Mutating a nanobody against a bacterial ferredoxin subunit

The target is a bacterial ferredoxin subunit of nitrite reductase and ring-hydroxylating dioxygenase.

Target sequence: MPEIRVSSISEIADGASLRVDVDGMRVVVVHIGDNWYALGDRCSHAEASLSEGQIDSEACAIECPKHGAMFSLVSGEPASLPATRPVPTYGVRVDGDDVLVVVP

Starting nanobody, numbered sequentially along the chain: QVQLQESGGGLVQPGGSLRLSCAASGFTSSIYIESWVRQAPGEGREWVSDIRSRTGKTYYADSVKGRFTIARDNVKNTLYLLMDSLKSDDTAVYYCARFDYYPPTPEYEIYWGQGTQVTVSS

All structures and binding outcomes here are computational predictions, and none has been measured.

1. The first mutant is Ile33Pro/Asp50Phe. The binder's Ile33, in CDR1, grazes target Met70 and Ser80, while Asp50, in CDR2, just reaches target Leu81. The pair is predicted to compromise affinity, so the starting design remains the parent, the best design so far and the base for the next mutant. No reliable binding pose emerges. Proline may distort the backbone, or phenylalanine may be too bulky, but the two effects cannot be separated.

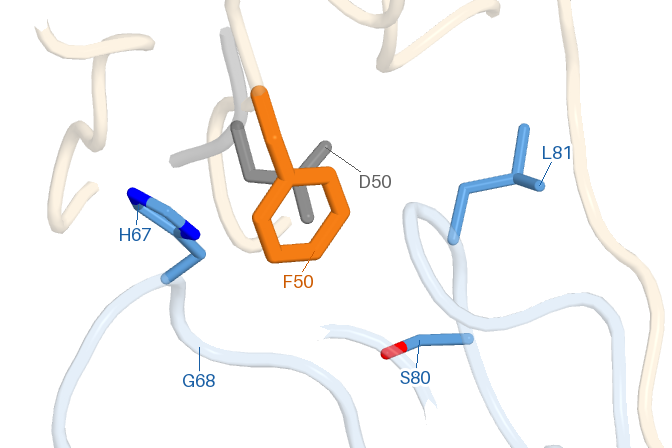
Asp50Phe, with the old side chain in gray, the new one in orange, and target His67, Gly68, Ser80 and Leu81 in blue. Dashes in these pictures mark polar contacts in a single prediction; a bond that most other predictions lack is treated as absent in the text.

2. Arg54His/Phe99Ala changes a CDR2 arginine that forms a salt bridge with target Glu58 and a CDR3 ring that rests on target Ala79, Ser80 and Leu81. This mutant is predicted to be a weaker binder than the parent. Its placement is uncertain, but either mutation could be costly: histidine is mostly uncharged, and alanine covers far less surface than phenylalanine.

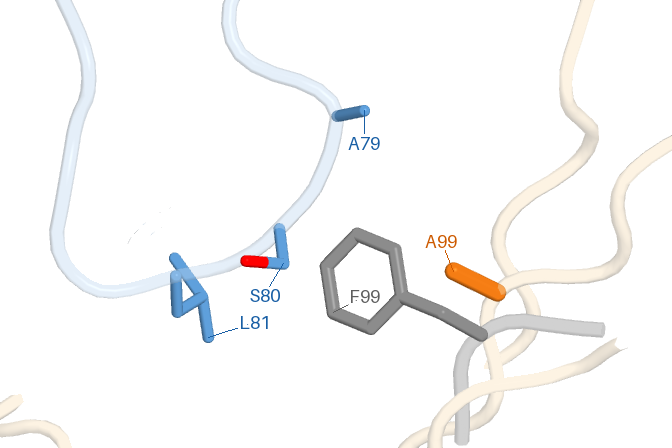
Phe99Ala beside target Ala79, Ser80 and Leu81.

3. Asp50Met/Tyr101Gly replaces the aspartate near target Leu81 and a CDR3 tyrosine that lies against target Ala59 and Met70 and hydrogen-bonds to the backbone of Ala79. With these mutations, the binder likely ranks below the parent. There is no dependable structure to inspect. Glycine removes the whole tyrosine side chain and may loosen the loop, though methionine could share the blame.

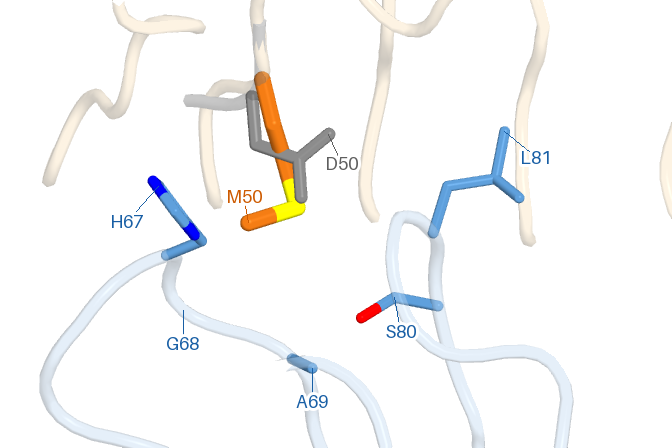
Asp50Met with target His67, Gly68, Ala69, Ser80 and Leu81.

4. Tyr101Phe removes only the hydroxyl from the tyrosine that meets target Ala59, Met70 and Ala79. Carrying it, the modelled complex appears less stable than the parent's. The new contacts cannot be assigned with confidence, but since the ring is retained, the likely cost is the hydrogen bond to the target's Ala79 backbone.

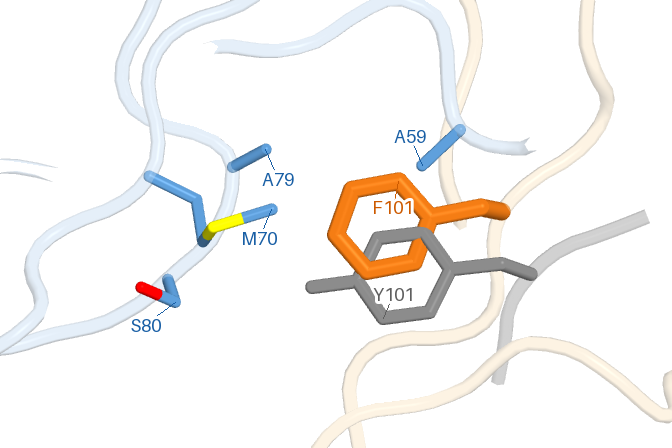
Tyr101Phe among target Ala59, Met70, Ala79 and Ser80.

5. Tyr108Trp enlarges a CDR3 residue that touches target Ala79 and hydrogen-bonds to the backbone of target Pro78. Predicted binding is far tighter, and this mutant becomes the parent. Tryptophan gives up the hydrogen bond but spreads across target Ser72, Glu77 and Ala79. Its broad double ring probably buries enough extra surface to more than repay the lost bond.

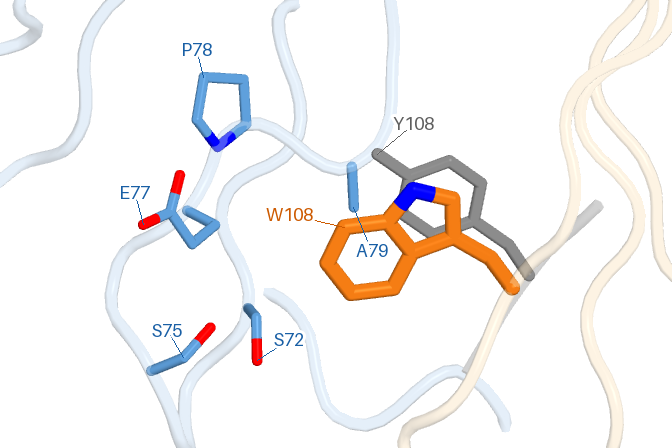
Tyr108Trp with target Ser72, Ser75, Glu77, Pro78 and Ala79.

6. Pro104Gly alters a CDR3 residue that has no consistent contact with the target. Were the binder to take it on, the expected result would be a large loss of binding. The mutant has no well-defined pose, and direct contacts do not explain the drop. Proline restricts the backbone while glycine frees it, so Pro104 may hold the loop in a shape that presents its neighbours to the target.

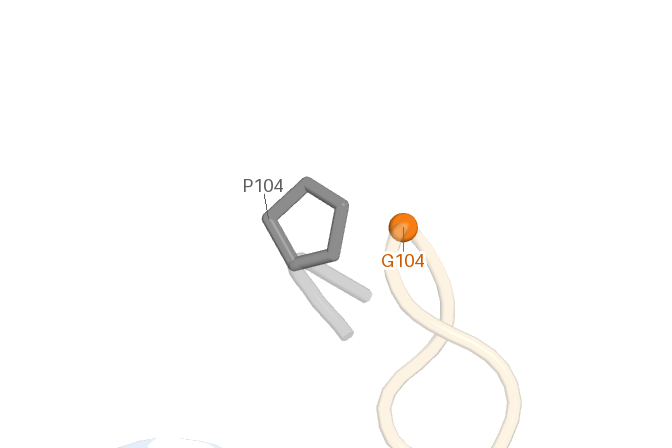
Pro104Gly laid onto the parent's pose, with no target residue close enough to draw.

7. Lys57Ser shortens a CDR2 lysine that forms a salt bridge with target Glu63. The mutation is predicted to compromise affinity severely, and no convincing complex emerges. Serine has neither the charge nor the reach of lysine, which suggests that this pairing matters even though the binder's Arg52 engages the same glutamate.

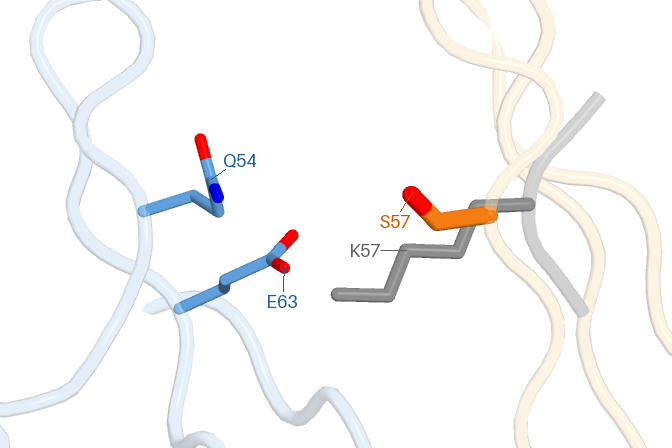
Lys57Ser near target Gln54 and Glu63.

8. Arg52Phe/Pro106Ala changes two loops. In CDR2, Arg52 forms a salt bridge with target Glu63 and a hydrogen bond to the backbone of target Gly68; in CDR3, Pro106 sits against target Val74. The mutant is predicted to be a much weaker binder than the parent and cannot be placed reliably. Phenylalanine can reproduce neither of arginine's polar interactions, and alanine may relax CDR3, so both could contribute.

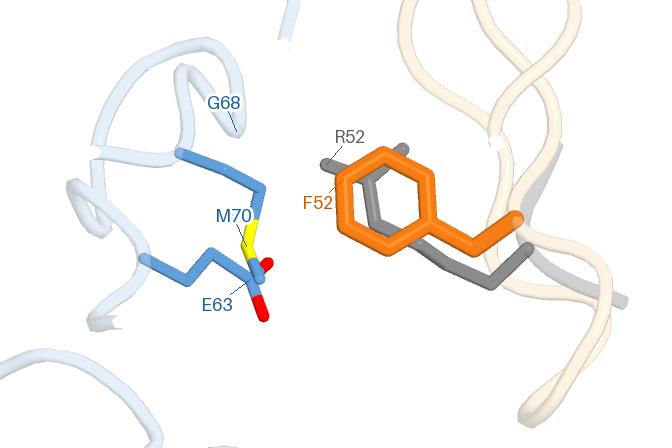
Arg52Phe with target Glu63, Gly68 and Met70.

9. Asp50Thr changes only the CDR2 aspartate, which brushes target Ser80 and Leu81 in the parent. With it, the binder likely ranks below the parent. Threonine hardly reaches Leu81, but contacts shift elsewhere. Binder Ile33, Arg52 and Trp108 gain packing, while the hydrogen bonds from binder Arg52 to target Gly68 and from binder Asp62 to target His67 disappear. Asp50 may therefore act indirectly, by positioning the residues around it.

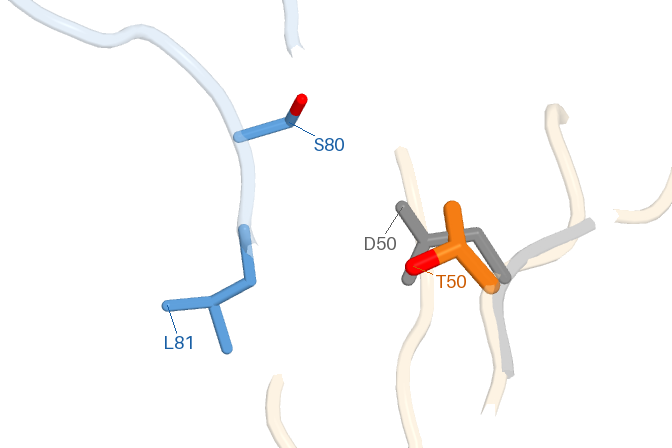
Asp50Thr beside target Ser80 and Leu81.

10. Tyr101Phe returns, now in the Trp108 parent, where the tyrosine contacts target Ala59 and Ala79 and hydrogen-bonds to the latter's backbone. The modelled complex appears less stable than the parent's. Phenylalanine keeps the packing against both alanines but loses the hydrogen bond. That strengthens the inference that the hydroxyl itself is useful here.

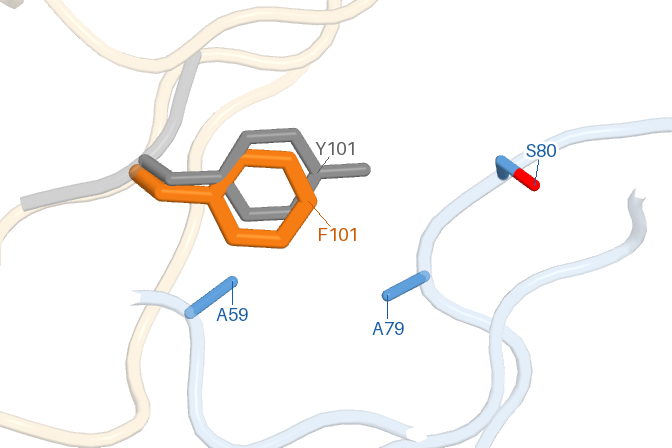
Tyr101Phe with target Ala59, Ala79 and Ser80.

11. Pro103Glu/Trp108Val replaces two CDR3 residues, a proline resting on target Glu58 and the tryptophan covering target Ser72, Glu77 and Ala79. Binding is predicted to be looser than the parent's. The new glutamate only skims Glu58, and valine retains just Ala79. Repulsion between like charges and a smaller footprint are both plausible causes.

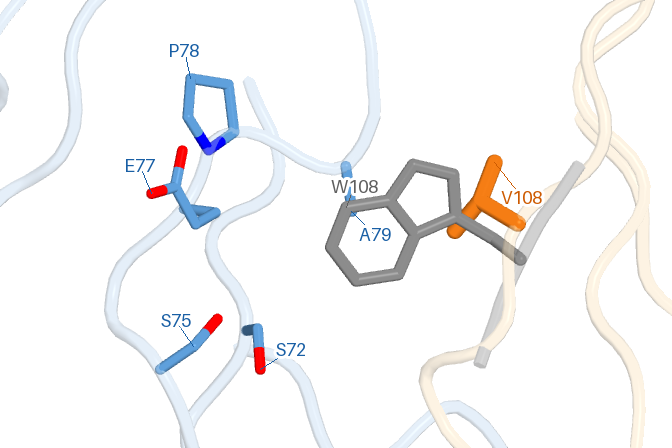
Trp108Val with target Ser72, Ser75, Glu77, Pro78 and Ala79.

12. Pro106Trp puts a large aromatic in place of the CDR3 proline that leans on target Val74. Adopting it would bring a large predicted loss of binding. With no trustworthy pose, the reason is tentative: tryptophan may not fit, or the loop may depend on proline's constrained backbone.

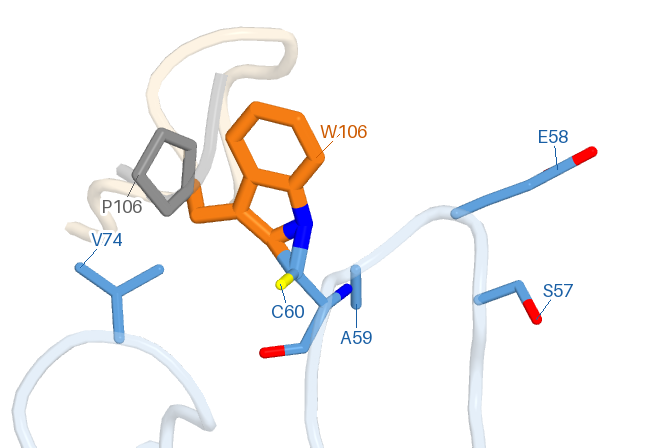
Pro106Trp with target Ser57, Glu58, Ala59, Cys60 and Val74.

13. Ile33Pro/Tyr59Lys pairs mutations in CDR1 and CDR2. In the parent, Ile33 contacts target Met70, while Tyr59 lies across target Glu63, His67 and Gly68 and hydrogen-bonds to that glutamate. The pair is predicted to compromise affinity badly, leaving the binding geometry unresolved. Lysine might suit a nearby acid, but it lacks a flat ring for packing. Proline at 33 could also be responsible, as it may have been in the first mutant.

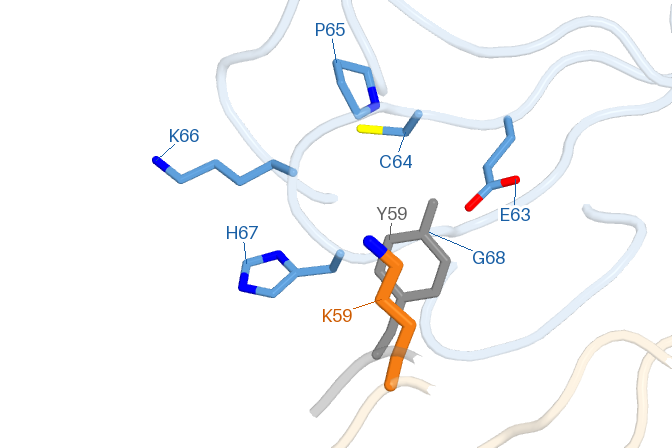
Tyr59Lys alongside the target stretch from Glu63 to Gly68.

14. Arg52Ile changes only the CDR2 arginine that bonds to target Glu63 and the Gly68 backbone. This mutant is predicted to be a weaker binder than the parent. Isoleucine still touches Glu63 but makes neither polar interaction, which is the likely cost. Farther away, binder Asp62 loses its hydrogen bond to target His67, and binder Trp108 loses contact with target Ser72.

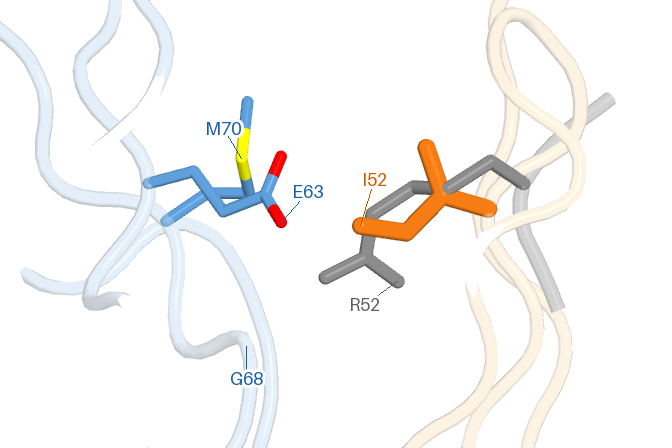
Arg52Ile with target Glu63, Gly68 and Met70.

15. Ile31Asn puts a polar amide where a CDR1 isoleucine rests against target Glu58. With it, the binder likely ranks alongside the parent, which is kept. Asparagine hydrogen-bonds to target Asp56 and Glu58, and binder Tyr101 gains a bond to the Glu58 backbone. However, the salt bridges from binder Arg54 to target Asp56 and from binder Lys57 to target Glu63 are lost. The gains and losses may simply cancel.

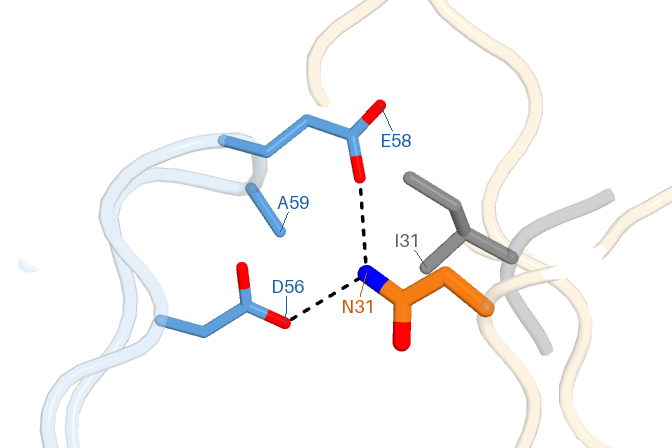
Ile31Asn near target Asp56, Glu58 and Ala59.

16. Ile31Lys/Pro103Arg places positive charges at the CDR1 and CDR3 positions that both touch target Glu58. Carrying them, the modelled complex appears far less stable than the parent's, and no clear pose is found. An acidic neighbour does not guarantee that a basic residue will help. The long side chains may crowd each other and the binder's Arg54, or CDR3 may need its proline.

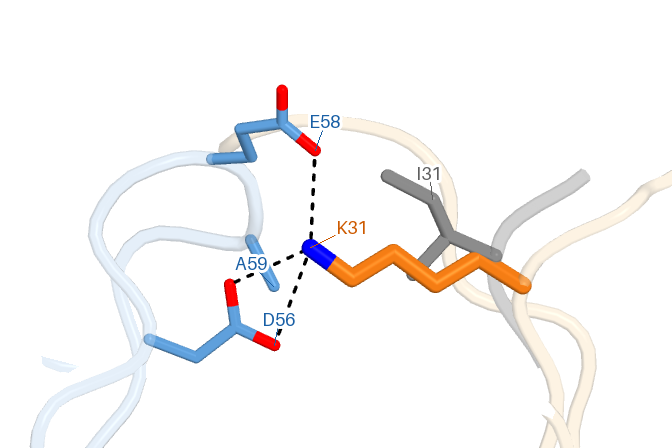
Ile31Lys near target Asp56, Glu58 and Ala59.

17. Ile33Val/Tyr59Phe trims a methyl group from the isoleucine on target Met70 and the hydroxyl from the tyrosine that hydrogen-bonds to target Glu63. Predicted binding is tighter, and this mutant becomes the parent, retaining Trp108. Valine only grazes Met70, while phenylalanine keeps the ring's contacts with target Glu63, His67 and Gly68. The hydrogen bond seems dispensable, perhaps because binder Arg52 and Lys57 already serve that glutamate. Still, the contacts do not explain the gain, and neither mutation can be credited alone.

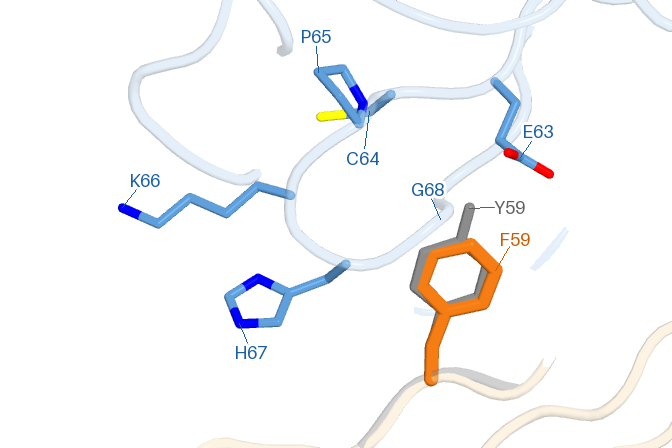
Tyr59Phe alongside the target stretch from Glu63 to Gly68.

18. Ile31Leu moves the branch point of the CDR1 side chain that lies on target Glu58. The expected result is an improvement in binding, and the mutation is carried into a new parent. Leucine keeps that contact and also reaches target Ala59. Since the two side chains are alike in size and hydrophobicity, a better match of shape is the likely reason.

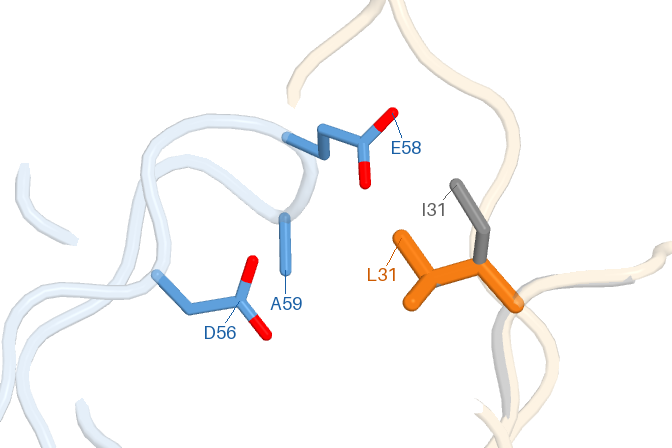
Ile31Leu near target Asp56, Glu58 and Ala59.

19. Pro106Ala changes only the CDR3 proline on target Val74. The mutation is predicted to compromise affinity sharply and is not kept. Alanine leaves Val74 and merely brushes target Ser72. Some contacts form elsewhere, but the loop loses Tyr101's hydrogen bond to target Ala79, Pro103's contact with target Glu58 and Trp108's with target Ser72. With both alanine and tryptophan faring poorly, proline probably helps set the shape of the whole loop.

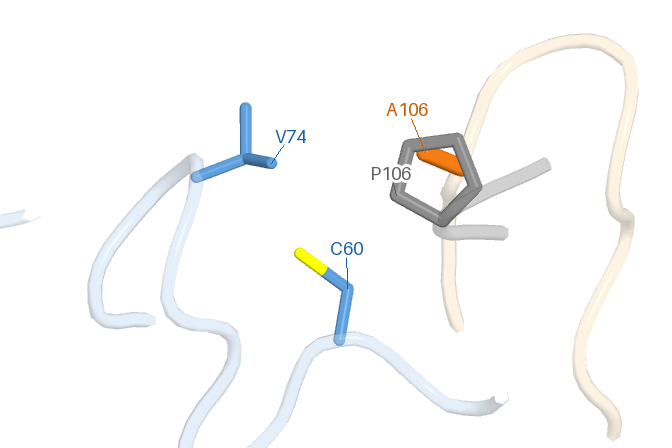
Pro106Ala beside target Cys60 and Val74.

The best design overall is mutant 18, which carries Ile31Leu/Ile33Val/Tyr59Phe/Tyr108Trp. It is predicted to bind far better than the starting nanobody, although confidence in its modelled interface is only moderate.

Final sequence: QVQLQESGGGLVQPGGSLRLSCAASGFTSSLYVESWVRQAPGEGREWVSDIRSRTGKTFYADSVKGRFTIARDNVKNTLYLLMDSLKSDDTAVYYCARFDYYPPTPEWEIYWGQGTQVTVSS

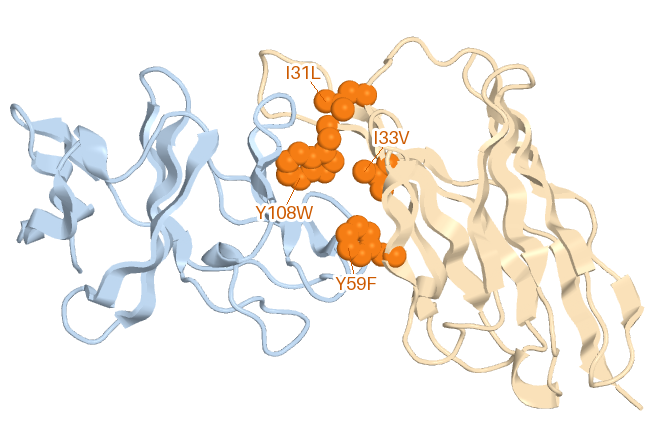
The whole final complex, with the target in pale blue, the binder in pale orange and the side chains that differ from the start as orange spheres.

What does this target want from a binder? In CDR2, the predictions favor positive charges facing its acids: Arg52 and Lys57 at target Glu63, and probably Arg54 at target Glu58, though that arginine is never changed alone. In CDR3, they favor aromatic rings around target Ala79. Tryptophan at 108 gives the largest predicted gain, Tyr101 does better with its hydroxyl, and Phe99 likely adds useful packing. Pro104 and Pro106 appear to hold this loop in shape.

Elsewhere on the binder, the predictions favor leucine at 31, against target Glu58 and Ala59, and the combination of valine at 33 with phenylalanine at 59. The framework also takes part, with Trp47 on target His67, Leu81 and Pro82 and Asp62 bonded to target His67, but no mutant tests those positions.

The predictions argue against removing the charges at binder positions 52 and 57, replacing Pro104 or Pro106, or treating Asp50 as free to change because it makes so little contact. Proline at 33 and charged residues at 103 also look unfavorable, though they appear only in double mutants. Extra hydrogen bonds are no sure route to better predicted binding: the favored changes keep the salt bridges to target Glu58 and Glu63 and adjust the fit of hydrophobic and aromatic side chains.